# Reading an antibody interface on a RusA family nuclease

The target is a RusA family crossover junction endodeoxyribonuclease from Brevibacterium, an enzyme of a family that cuts branched DNA junctions. The binder is an antibody Fv, a heavy chain (H:) paired with a light chain (L:). Nothing here was measured in a laboratory: the structures and the binding outcomes are all computed predictions. Residues are numbered sequentially along each chain.

Target sequence: MSGCGRMSEWLIDLFIPGTPRAQGSMKHVGRGRMIHEPKLVEWRNWMIESLQAWVRAHFGGWEPLDEPVEVAASFWLPRPANPRLEHAATGLDVDKLQRAAGDALEKSGVLKNDARIVRWINPEKDWTHDFTGDGSIPGVRLKVRTRS

Starting design: VH: QVQLQQSDAELVKPGASVKISCKASGYISKQDYMHWAKQKPEQGLEWIGYINLIKGKTKYNEKFKGKATLTADKSSSTAYMQLNSLTSEDSAVYFCKRSGLTHWGQGTTLTVSS VL: DIQMTQSPASLSVSVGETVTITCRASENIKIMLAWYQQKQGKSPQLLVYAAKILVDGVPSRFSGSGSGTQYSLKINSLQSEDFGSYYCQHLSTVPPTFGGGTRLEIK

Structure prediction before any mutation:
Amino acid sequence: MSGCGRMSEWLIDLFIPGTPRAQGSMKHVGRGRMIHEPKLVEWRNWMIESLQAWVRAHFGGWEPLDEPVEVAASFWLPRPANPRLEHAATGLDVDKLQRAAGDALEKSGVLKNDARIVRWINPEKDWTHDFTGDGSIPGVRLKVRTRS
Amino acid sequence: QVQLQQSDAELVKPGASVKISCKASGYISKQDYMHWAKQKPEQGLEWIGYINLIKGKTKYNEKFKGKATLTADKSSSTAYMQLNSLTSEDSAVYFCKRSGLTHWGQGTTLTVSS
Amino acid sequence: DIQMTQSPASLSVSVGETVTITCRASENIKIMLAWYQQKQGKSPQLLVYAAKILVDGVPSRFSGSGSGTQYSLKINSLQSEDFGSYYCQHLSTVPPTFGGGTRLEIK
């Protein structure tokens, strides 16, 4: 707890634009509720490429992290024209969005294995909004730091 | 949050050597690399190389091998670039840049003048 | 080495105009491209990475695009604070070379 209030430095901190897709159990419910497997693959590959580009741009010789890490993730989903709930409390499960992000962290070479994630810090999803910054377009804010 | 402080401007004679420093503040991890770039007046930027601040691993642009030597002092979080056998072509502003989204150092102006 | 050809070398434009700066790589760099802004007498600052991802705090009037060998930085509705020099850099292989730069002058 006290360590979180001091000068912690994220080794990875980027916003990846795109429409987040859930990984895991696929649900065949209603029109528009089912995400086709190719769209998940496309989203995940884009996260992998973005993370690889970040690592190359910022660290030059990244070795996959093979120690305990903490990951923060904020997922921004396209806002429907008539949302049923004020927040994104319908549709994709946040834990399945995290699953796709964890897989991307491993497959990009940021992490040696996604089992190194010992803590998810405030994972959330919400609708995009009309303000500036994160969430003005669909995507994910993804942050990674070592625990020790 | 992380700041980079480079050493002061240098005025040196041809044939001399100079050592430019870049001190990083804040946390340094095993993934941190210090990059160096050269910018001549009214010219573009050239990448010189990098050094890992903890492990000391280096990589150089072939153009600068033999001209530049990169070292680091882990205890002081300081990277160094030594430039040898200076000529007027080495007159430039030299920048350090820490890996990540941090800003570049303020630059060190090197003037090689007879 | 991968060569980055940046154009134009300089531009004089008015506030409110739209500007496009281009970089062409001599081989495929697979979106491994960054854009920097450098104001007179200052250090470069990263604006864009992975060809199109804006660094935090960069105004939305900036946008990056491209793939393969062709990349662009676009500035919509130019503001007075946007003048300075702009550089692209590929991050595909060593050495990660820079484009020749674009000096943007505002009248």

In the starting model, the antibody straddled a target helix and the loop after it. H:Gln31, H:Tyr33 and H:Tyr50 met the loop from Gly60 to Leu65, H:Lys55 paired with target Glu63, and H:Ser99 and H:Gly100 held the backbone of target His58. The light chain covered the helix from Trp46 to Ala57, with L:Ile53 also reaching target Pro17 and L:Asp56 at target Arg141. Each candidate below carried its swaps on the parent, the best-ranked design so far.

## The Arg141 edge and the helix at Arg56

The first candidate combined H:S29D with L:D56L. H:Ser29 made only slight contact with target Leu11, while L:Asp56 formed a salt bridge with target Arg141, despite sitting near the like-charged Asp13 and Asp134. The pair was predicted to be deleterious, and the parent stayed. The model settled on no reliable placement for either new residue. Leucine cannot replace the charge facing Arg141, which may have contributed.

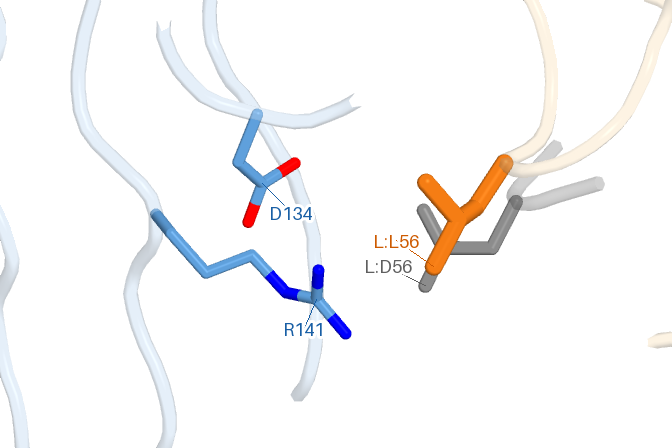
L:D56L beside target Asp134 and Arg141, with the old side chain in gray, the new one in orange and the target's residues in blue. Each close-up shows one of several predicted models, with close polar atoms joined by dashes; the text counts only contacts that most of the models share.

Next came L:M32Q with L:S92D. L:Met32 lay against target Gln52, Ala53 and Arg56, and L:Ser92 only brushed Arg56. This candidate was more likely to bind, by the model, and became the new parent. L:Gln32 hydrogen-bonded to Arg56 and to the backbone of Glu49 and Ala53, whereas L:Asp92 still only grazed Arg56. The added polar contacts may have helped, but the whole pose shifted, so neither swap can be credited alone.

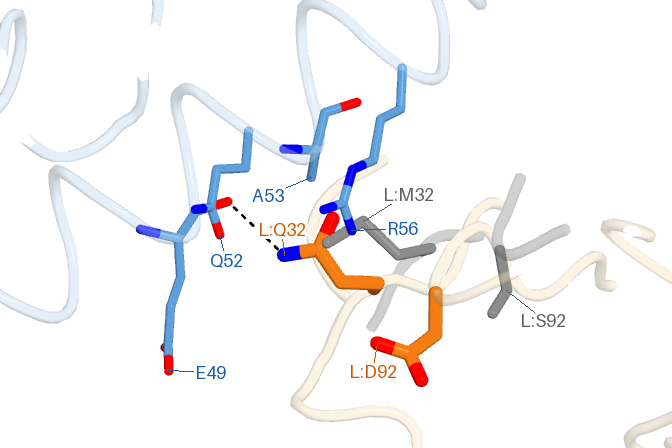
L:M32Q and L:S92D near target Glu49, Gln52, Ala53 and Arg56.

## The glycine loop, Glu63 and the Trp46 side

H:Y50L and H:K57R were then tried together. In the parent, H:Tyr50 rested on target Gly61, and H:Lys57 came only loosely near Glu63. The candidate fell far behind in the prediction, leaving the parent in place, and neither new side chain had a trustworthy position. Since arginine keeps lysine's positive charge, the loss of tyrosine's aromatic ring is the more obvious suspect, though the two were not separated.

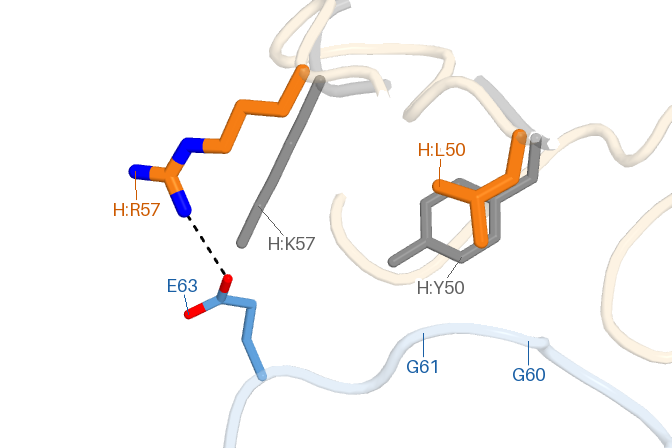
H:Y50L and H:K57R near target Gly60, Gly61 and Glu63.

Another candidate paired H:S29T with L:D56Y. The old contacts were familiar: a light touch on target Leu11 from H:Ser29, and the salt bridge to Arg141 from L:Asp56. Binding was predicted to be strongly impaired, so the parent was kept. No dependable contacts emerged for the new residues. Tyrosine, like leucine before it, lacks the negative charge that suits Arg141, a plausible part of the problem.

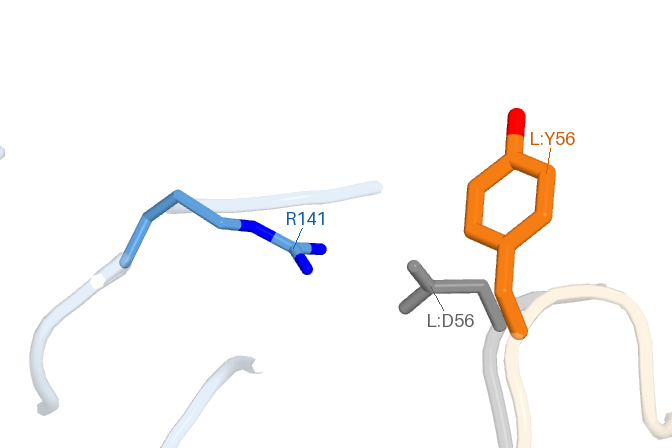
L:D56Y facing target Arg141.

H:K55N and L:A50T followed. H:Lys55 was now only loosely near target Glu63, and L:Ala50 lightly touched Trp46, Ser50 and Ala53. The model computed this pair to be highly unfavorable, and the parent did not change. Neither replacement was placed with confidence. Asparagine gives up a positive charge near Glu63, while threonine adds bulk on the Trp46 side; either could have hurt.

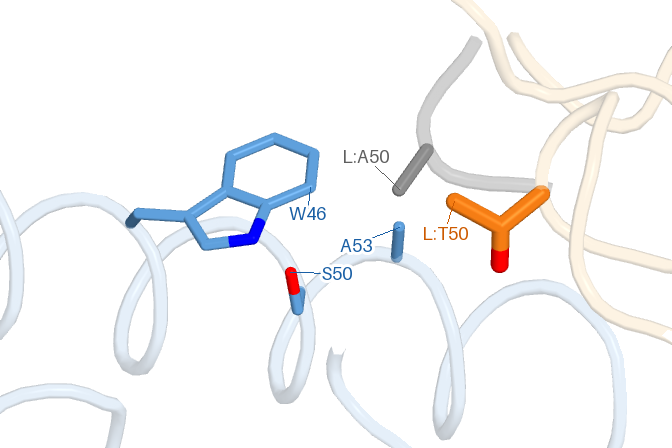
L:A50T near target Trp46, Ser50 and Ala53.

The next two swaps were H:Y33W and L:D56W. H:Tyr33 packed against target Phe59 and Gly61, and L:Asp56 again bridged to Arg141. This candidate was far less likely to bind, by the model, and was set aside. Its new contacts could not be resolved. Tryptophan at L:56 again removed the acidic partner of Arg141, but the larger ring at H:33 may also have fitted poorly.

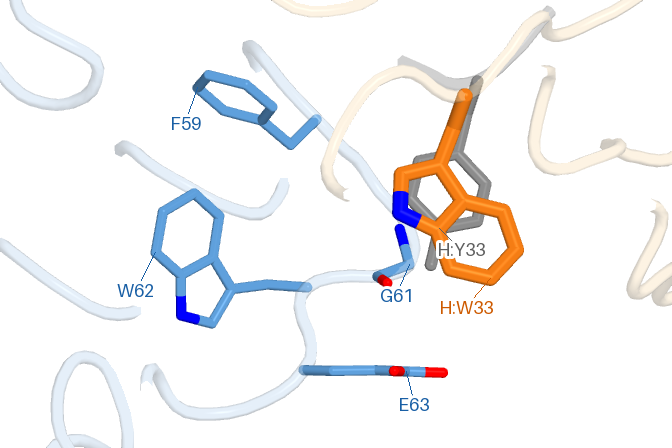
H:Y33W near target Phe59, Gly61, Trp62 and Glu63.

## The light-chain center and the Phe59 contact

Three swaps arrived together: H:L101S, L:I31V and L:L91I. H:Leu101 barely met target His58. L:Ile31 packed on Trp46 and Glu49, and L:Leu91 lay on Arg56 and Ala57, with its own backbone hydrogen-bonded to Arg56. The candidate came out far ahead in the prediction and became the new parent. L:Val31 kept only Glu49, L:Ile91 added Ala53, and the existing L:Asp92 now formed a salt bridge with Arg56. That pairing of opposite charges may have helped, but the three swaps cannot be ranked.

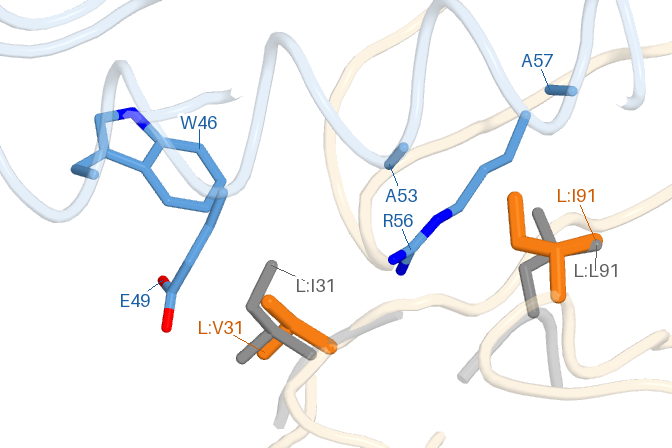
L:L91I and L:I31V near target Trp46, Glu49, Ala53, Arg56 and Ala57.

L:I53L was next combined with L:D92Y. L:Ile53 packed on target Pro17, Trp46 and Ser50; L:Asp92 held its salt bridge to Arg56. Together they were predicted to be severely deleterious, and the parent remained. L:Leu53 kept all three neighbors, but L:Tyr92 only skimmed Arg56. Losing the charge pair is one possible reason, even though H:Ser99 gained a hydrogen bond to the backbone of His58.

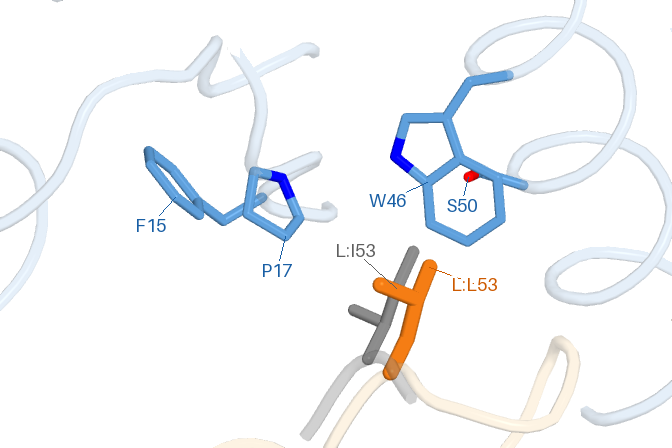
L:I53L near target Phe15, Pro17, Trp46 and Ser50.

In H:S99A with L:D92G, the parent residues were a serine packed on target Phe59 and the aspartate bridged to Arg56. The result was predicted to be essentially neutral, so the parent was retained. H:Ala99 still packed on Phe59, while L:Gly92 had only marginal contact with Arg56. Losses of charge pairing, including the one between H:Lys55 and Glu63, may have been offset by new hydrogen bonds from H:Tyr33 to Glu63 and from H:His35 to the backbone of Gly60.

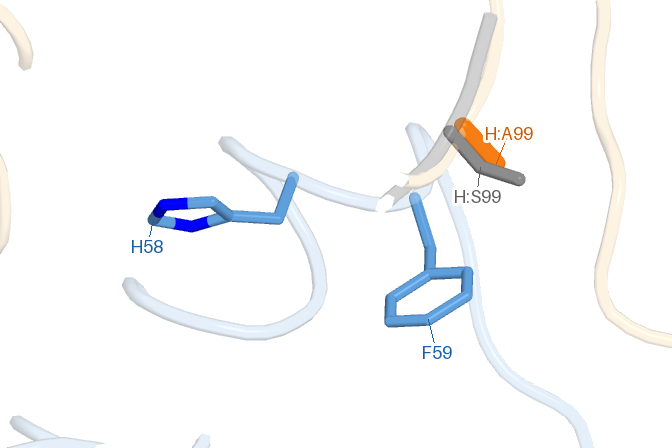
H:S99A near target His58 and Phe59.

## The Pro17 pocket, the helix and the outer loop

H:Y27F was tested with L:I53L. H:Tyr27 had no steady target contact; L:Ile53 sat against Pro17, Trp46 and Ser50. The pair was computed to be unfavorable, and the parent carried on. H:Phe27 made a faint contact with target Glu9, and L:Leu53 kept the same three neighbors. These contacts do not explain the decline.

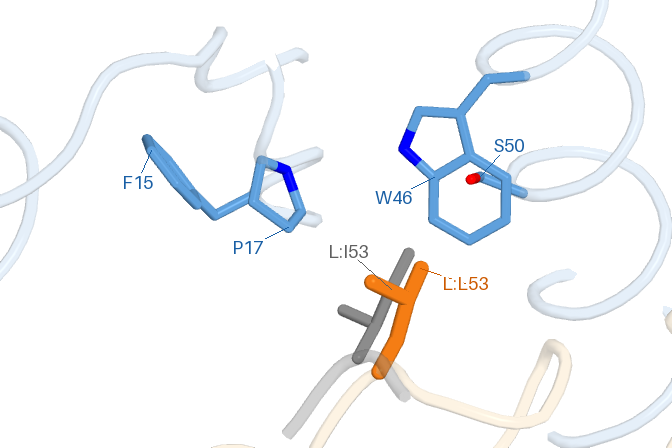
L:I53L near target Phe15, Pro17, Trp46 and Ser50.

The following candidate joined H:S29E to L:A50W. H:Ser29 touched target Leu11 weakly, while L:Ala50 packed on Trp46. It ranked far behind in the prediction, so the parent was unchanged, with no reliable contacts for either new residue. Tryptophan is much larger than alanine, so crowding beside the helix is a reasonable suspicion.

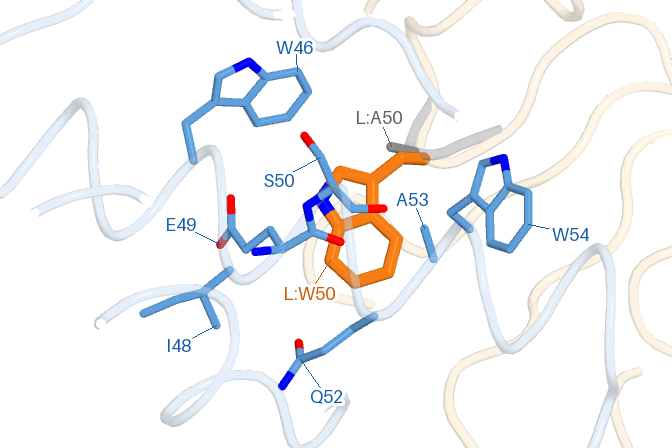
L:A50W laid onto the earlier design's pose, near target Trp46, Glu49, Ala53 and Trp54.

H:S99G and L:Q32M came next. H:Ser99 packed on target Phe59. L:Gln32 packed on Gln52 and Ala53 and hydrogen-bonded to Arg56 and to the backbone of Glu49 and Ala53. This combination was predicted to improve binding and became the new parent. H:Gly99 touched His58 and Phe59 only lightly; L:Met32 packed on Glu49 and Ala53, and the backbone of L:Ile91 regained its hydrogen bond to Arg56. The gain despite the lost glutamine bonds suggests they were dispensable here, but the contacts do not identify its source.

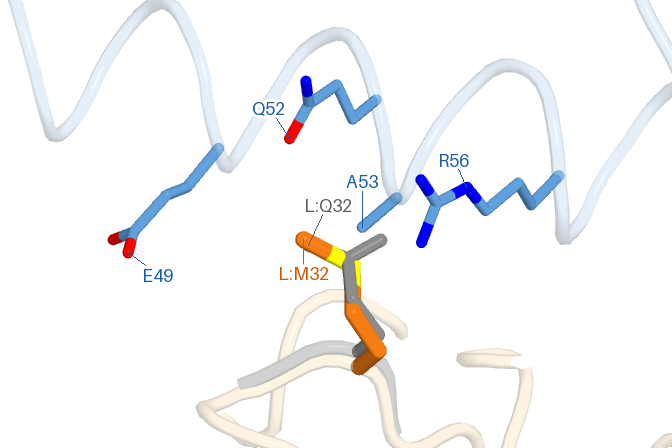
L:Q32M near target Glu49, Gln52, Ala53 and Arg56.

Then H:S101Y, L:I53R and L:D92N were combined. H:Ser101 barely reached target His58, L:Ile53 packed on Pro17, Trp46 and Ser50, and L:Asp92 bridged to Arg56. Binding was predicted to suffer badly; the parent stayed, and none of the three new residues was placed reliably. Arginine puts a charge where a greasy side chain had packed, a likely but unisolated liability.

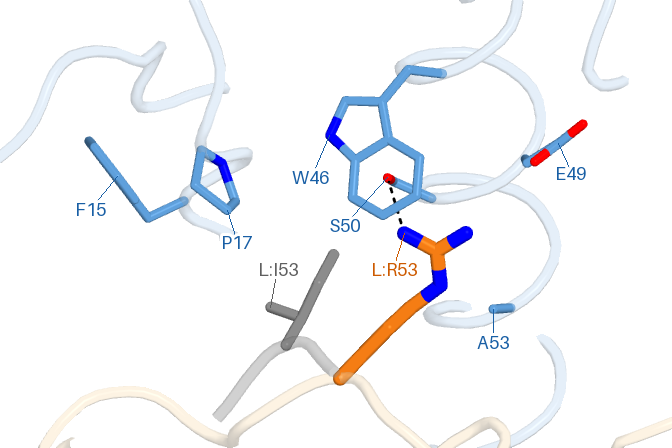
L:I53R near target Pro17, Trp46, Ser50 and Ala53.

H:Q31H accompanied L:I53L in another candidate. H:Gln31 packed on target Phe59 and Trp62 and hydrogen-bonded to the backbone of Glu63, while L:Ile53 kept its usual three neighbors. The prediction was strongly unfavorable, and the parent held. H:His31 contacted Trp62 and Leu65 but lost Phe59 and the hydrogen bond, which may account for some of the drop. L:Leu53 preserved its contacts.

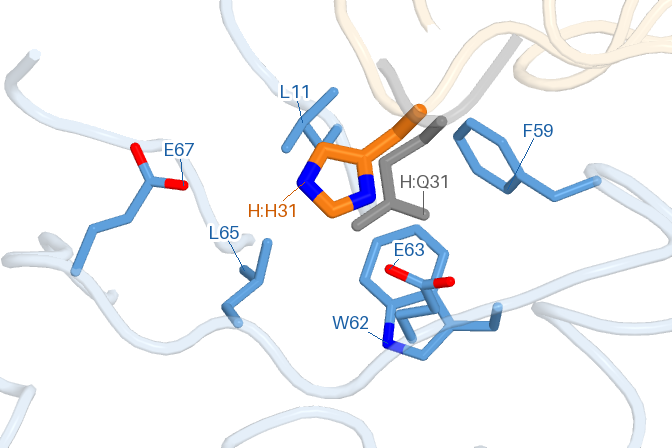
H:Q31H near target Phe59, Trp62, Glu63 and Leu65.

## Tyr49 and the heavy-chain approach to Glu63

H:K97R was paired with L:Y49G. H:Lys97 only brushed target Ala57 and His58, whereas L:Tyr49 packed on Ala53, Trp54 and His58. The candidate was much less likely to bind, by the model, and the parent was kept. H:Arg97 gained a hydrogen bond to the backbone of Ala57, but L:Gly49 barely touched that residue. Removing a large aromatic side chain probably cost more than the arginine returned.

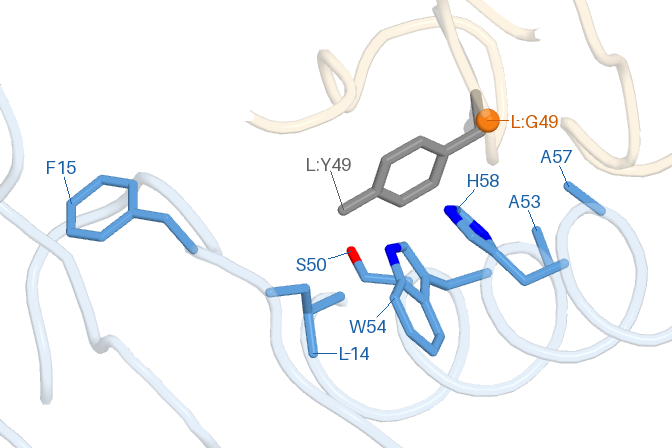
L:Y49G near target Ala53, Trp54, Ala57 and His58.

The heavy-chain swaps H:N52L and H:G56D began from two residues without steady target contact. Together they were predicted to be beneficial, and this candidate became the parent. H:Leu52 now packed on target Glu63, while H:Asp56 still made no steady contact. H:Gln31 also packed on Glu63, H:Tyr33 hydrogen-bonded to it, and H:His35 bonded to the backbone of Gly60. Leucine's larger nonpolar side chain may have helped fill this area, but the role of H:Asp56 is unresolved.

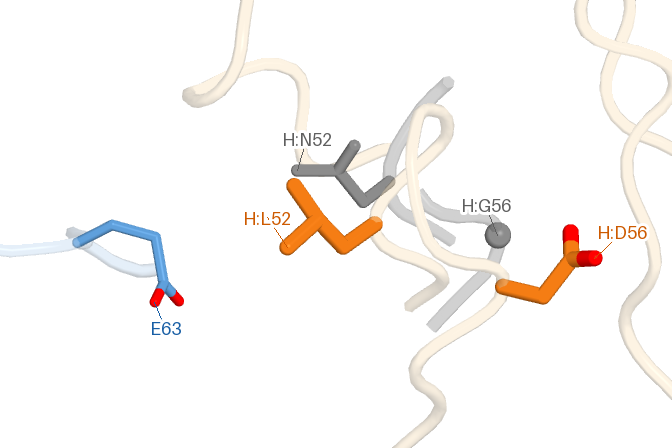
H:N52L and H:G56D near target Glu63.

That last candidate was the overall best, predicted to be far more favorable than the starting design, with a confidently modeled interface.

Final design: VH: QVQLQQSDAELVKPGASVKISCKASGYISKQDYMHWAKQKPEQGLEWIGYILLIKDKTKYNEKFKGKATLTADKSSSTAYMQLNSLTSEDSAVYFCKRGGSTHWGQGTTLTVSS VL: DIQMTQSPASLSVSVGETVTITCRASENIKVMLAWYQQKQGKSPQLLVYAAKILVDGVPSRFSGSGSGTQYSLKINSLQSEDFGSYYCQHIDTVPPTFGGGTRLEIK

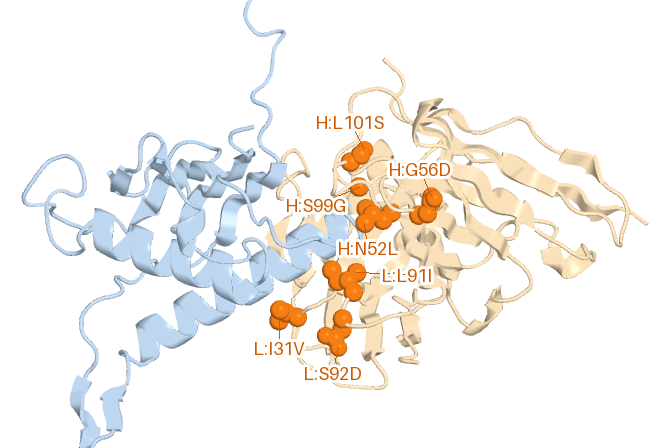
The whole final complex, with the target in pale blue, the binder in pale orange and side chains that differ from the start shown as orange spheres.

## What this target wants from a binder

The predictions favor a heavy chain that fits closely around target Gly60 to Glu63. H:Gln31 and H:Tyr33 supply polar and packing contacts there, and H:Leu52 adds nonpolar bulk. Histidine at H:31, tryptophan at H:33 and leucine at H:50 all appeared in strongly disfavored pairs, so the original residues are the safer choices. A small residue at H:99 seems sufficient: alanine was neutral and glycine advanced, each alongside another swap.

On the light chain, they favor keeping aromatic L:Tyr49 against Ala53, Trp54 and His58, small L:Ala50 beside Trp46, and nonpolar L:Ile53 near Pro17 and Trp46. Leucine at L:53 kept its contacts but never appeared in a favored candidate; its own effect remains unknown. At L:32, both glutamine and methionine advanced in different contexts, so neither polarity nor its absence is a firm rule.

Charge calls for care. L:Asp56 suits Arg141, and its leucine, tyrosine and tryptophan replacements all fell behind, though always with a second swap. L:Asp92 can pair with Arg56, yet glycine there was tolerated in one combination. The main things to avoid are losing the acid at L:56, crowding L:50 and placing a charge at L:53, with the caution that none of these effects was isolated.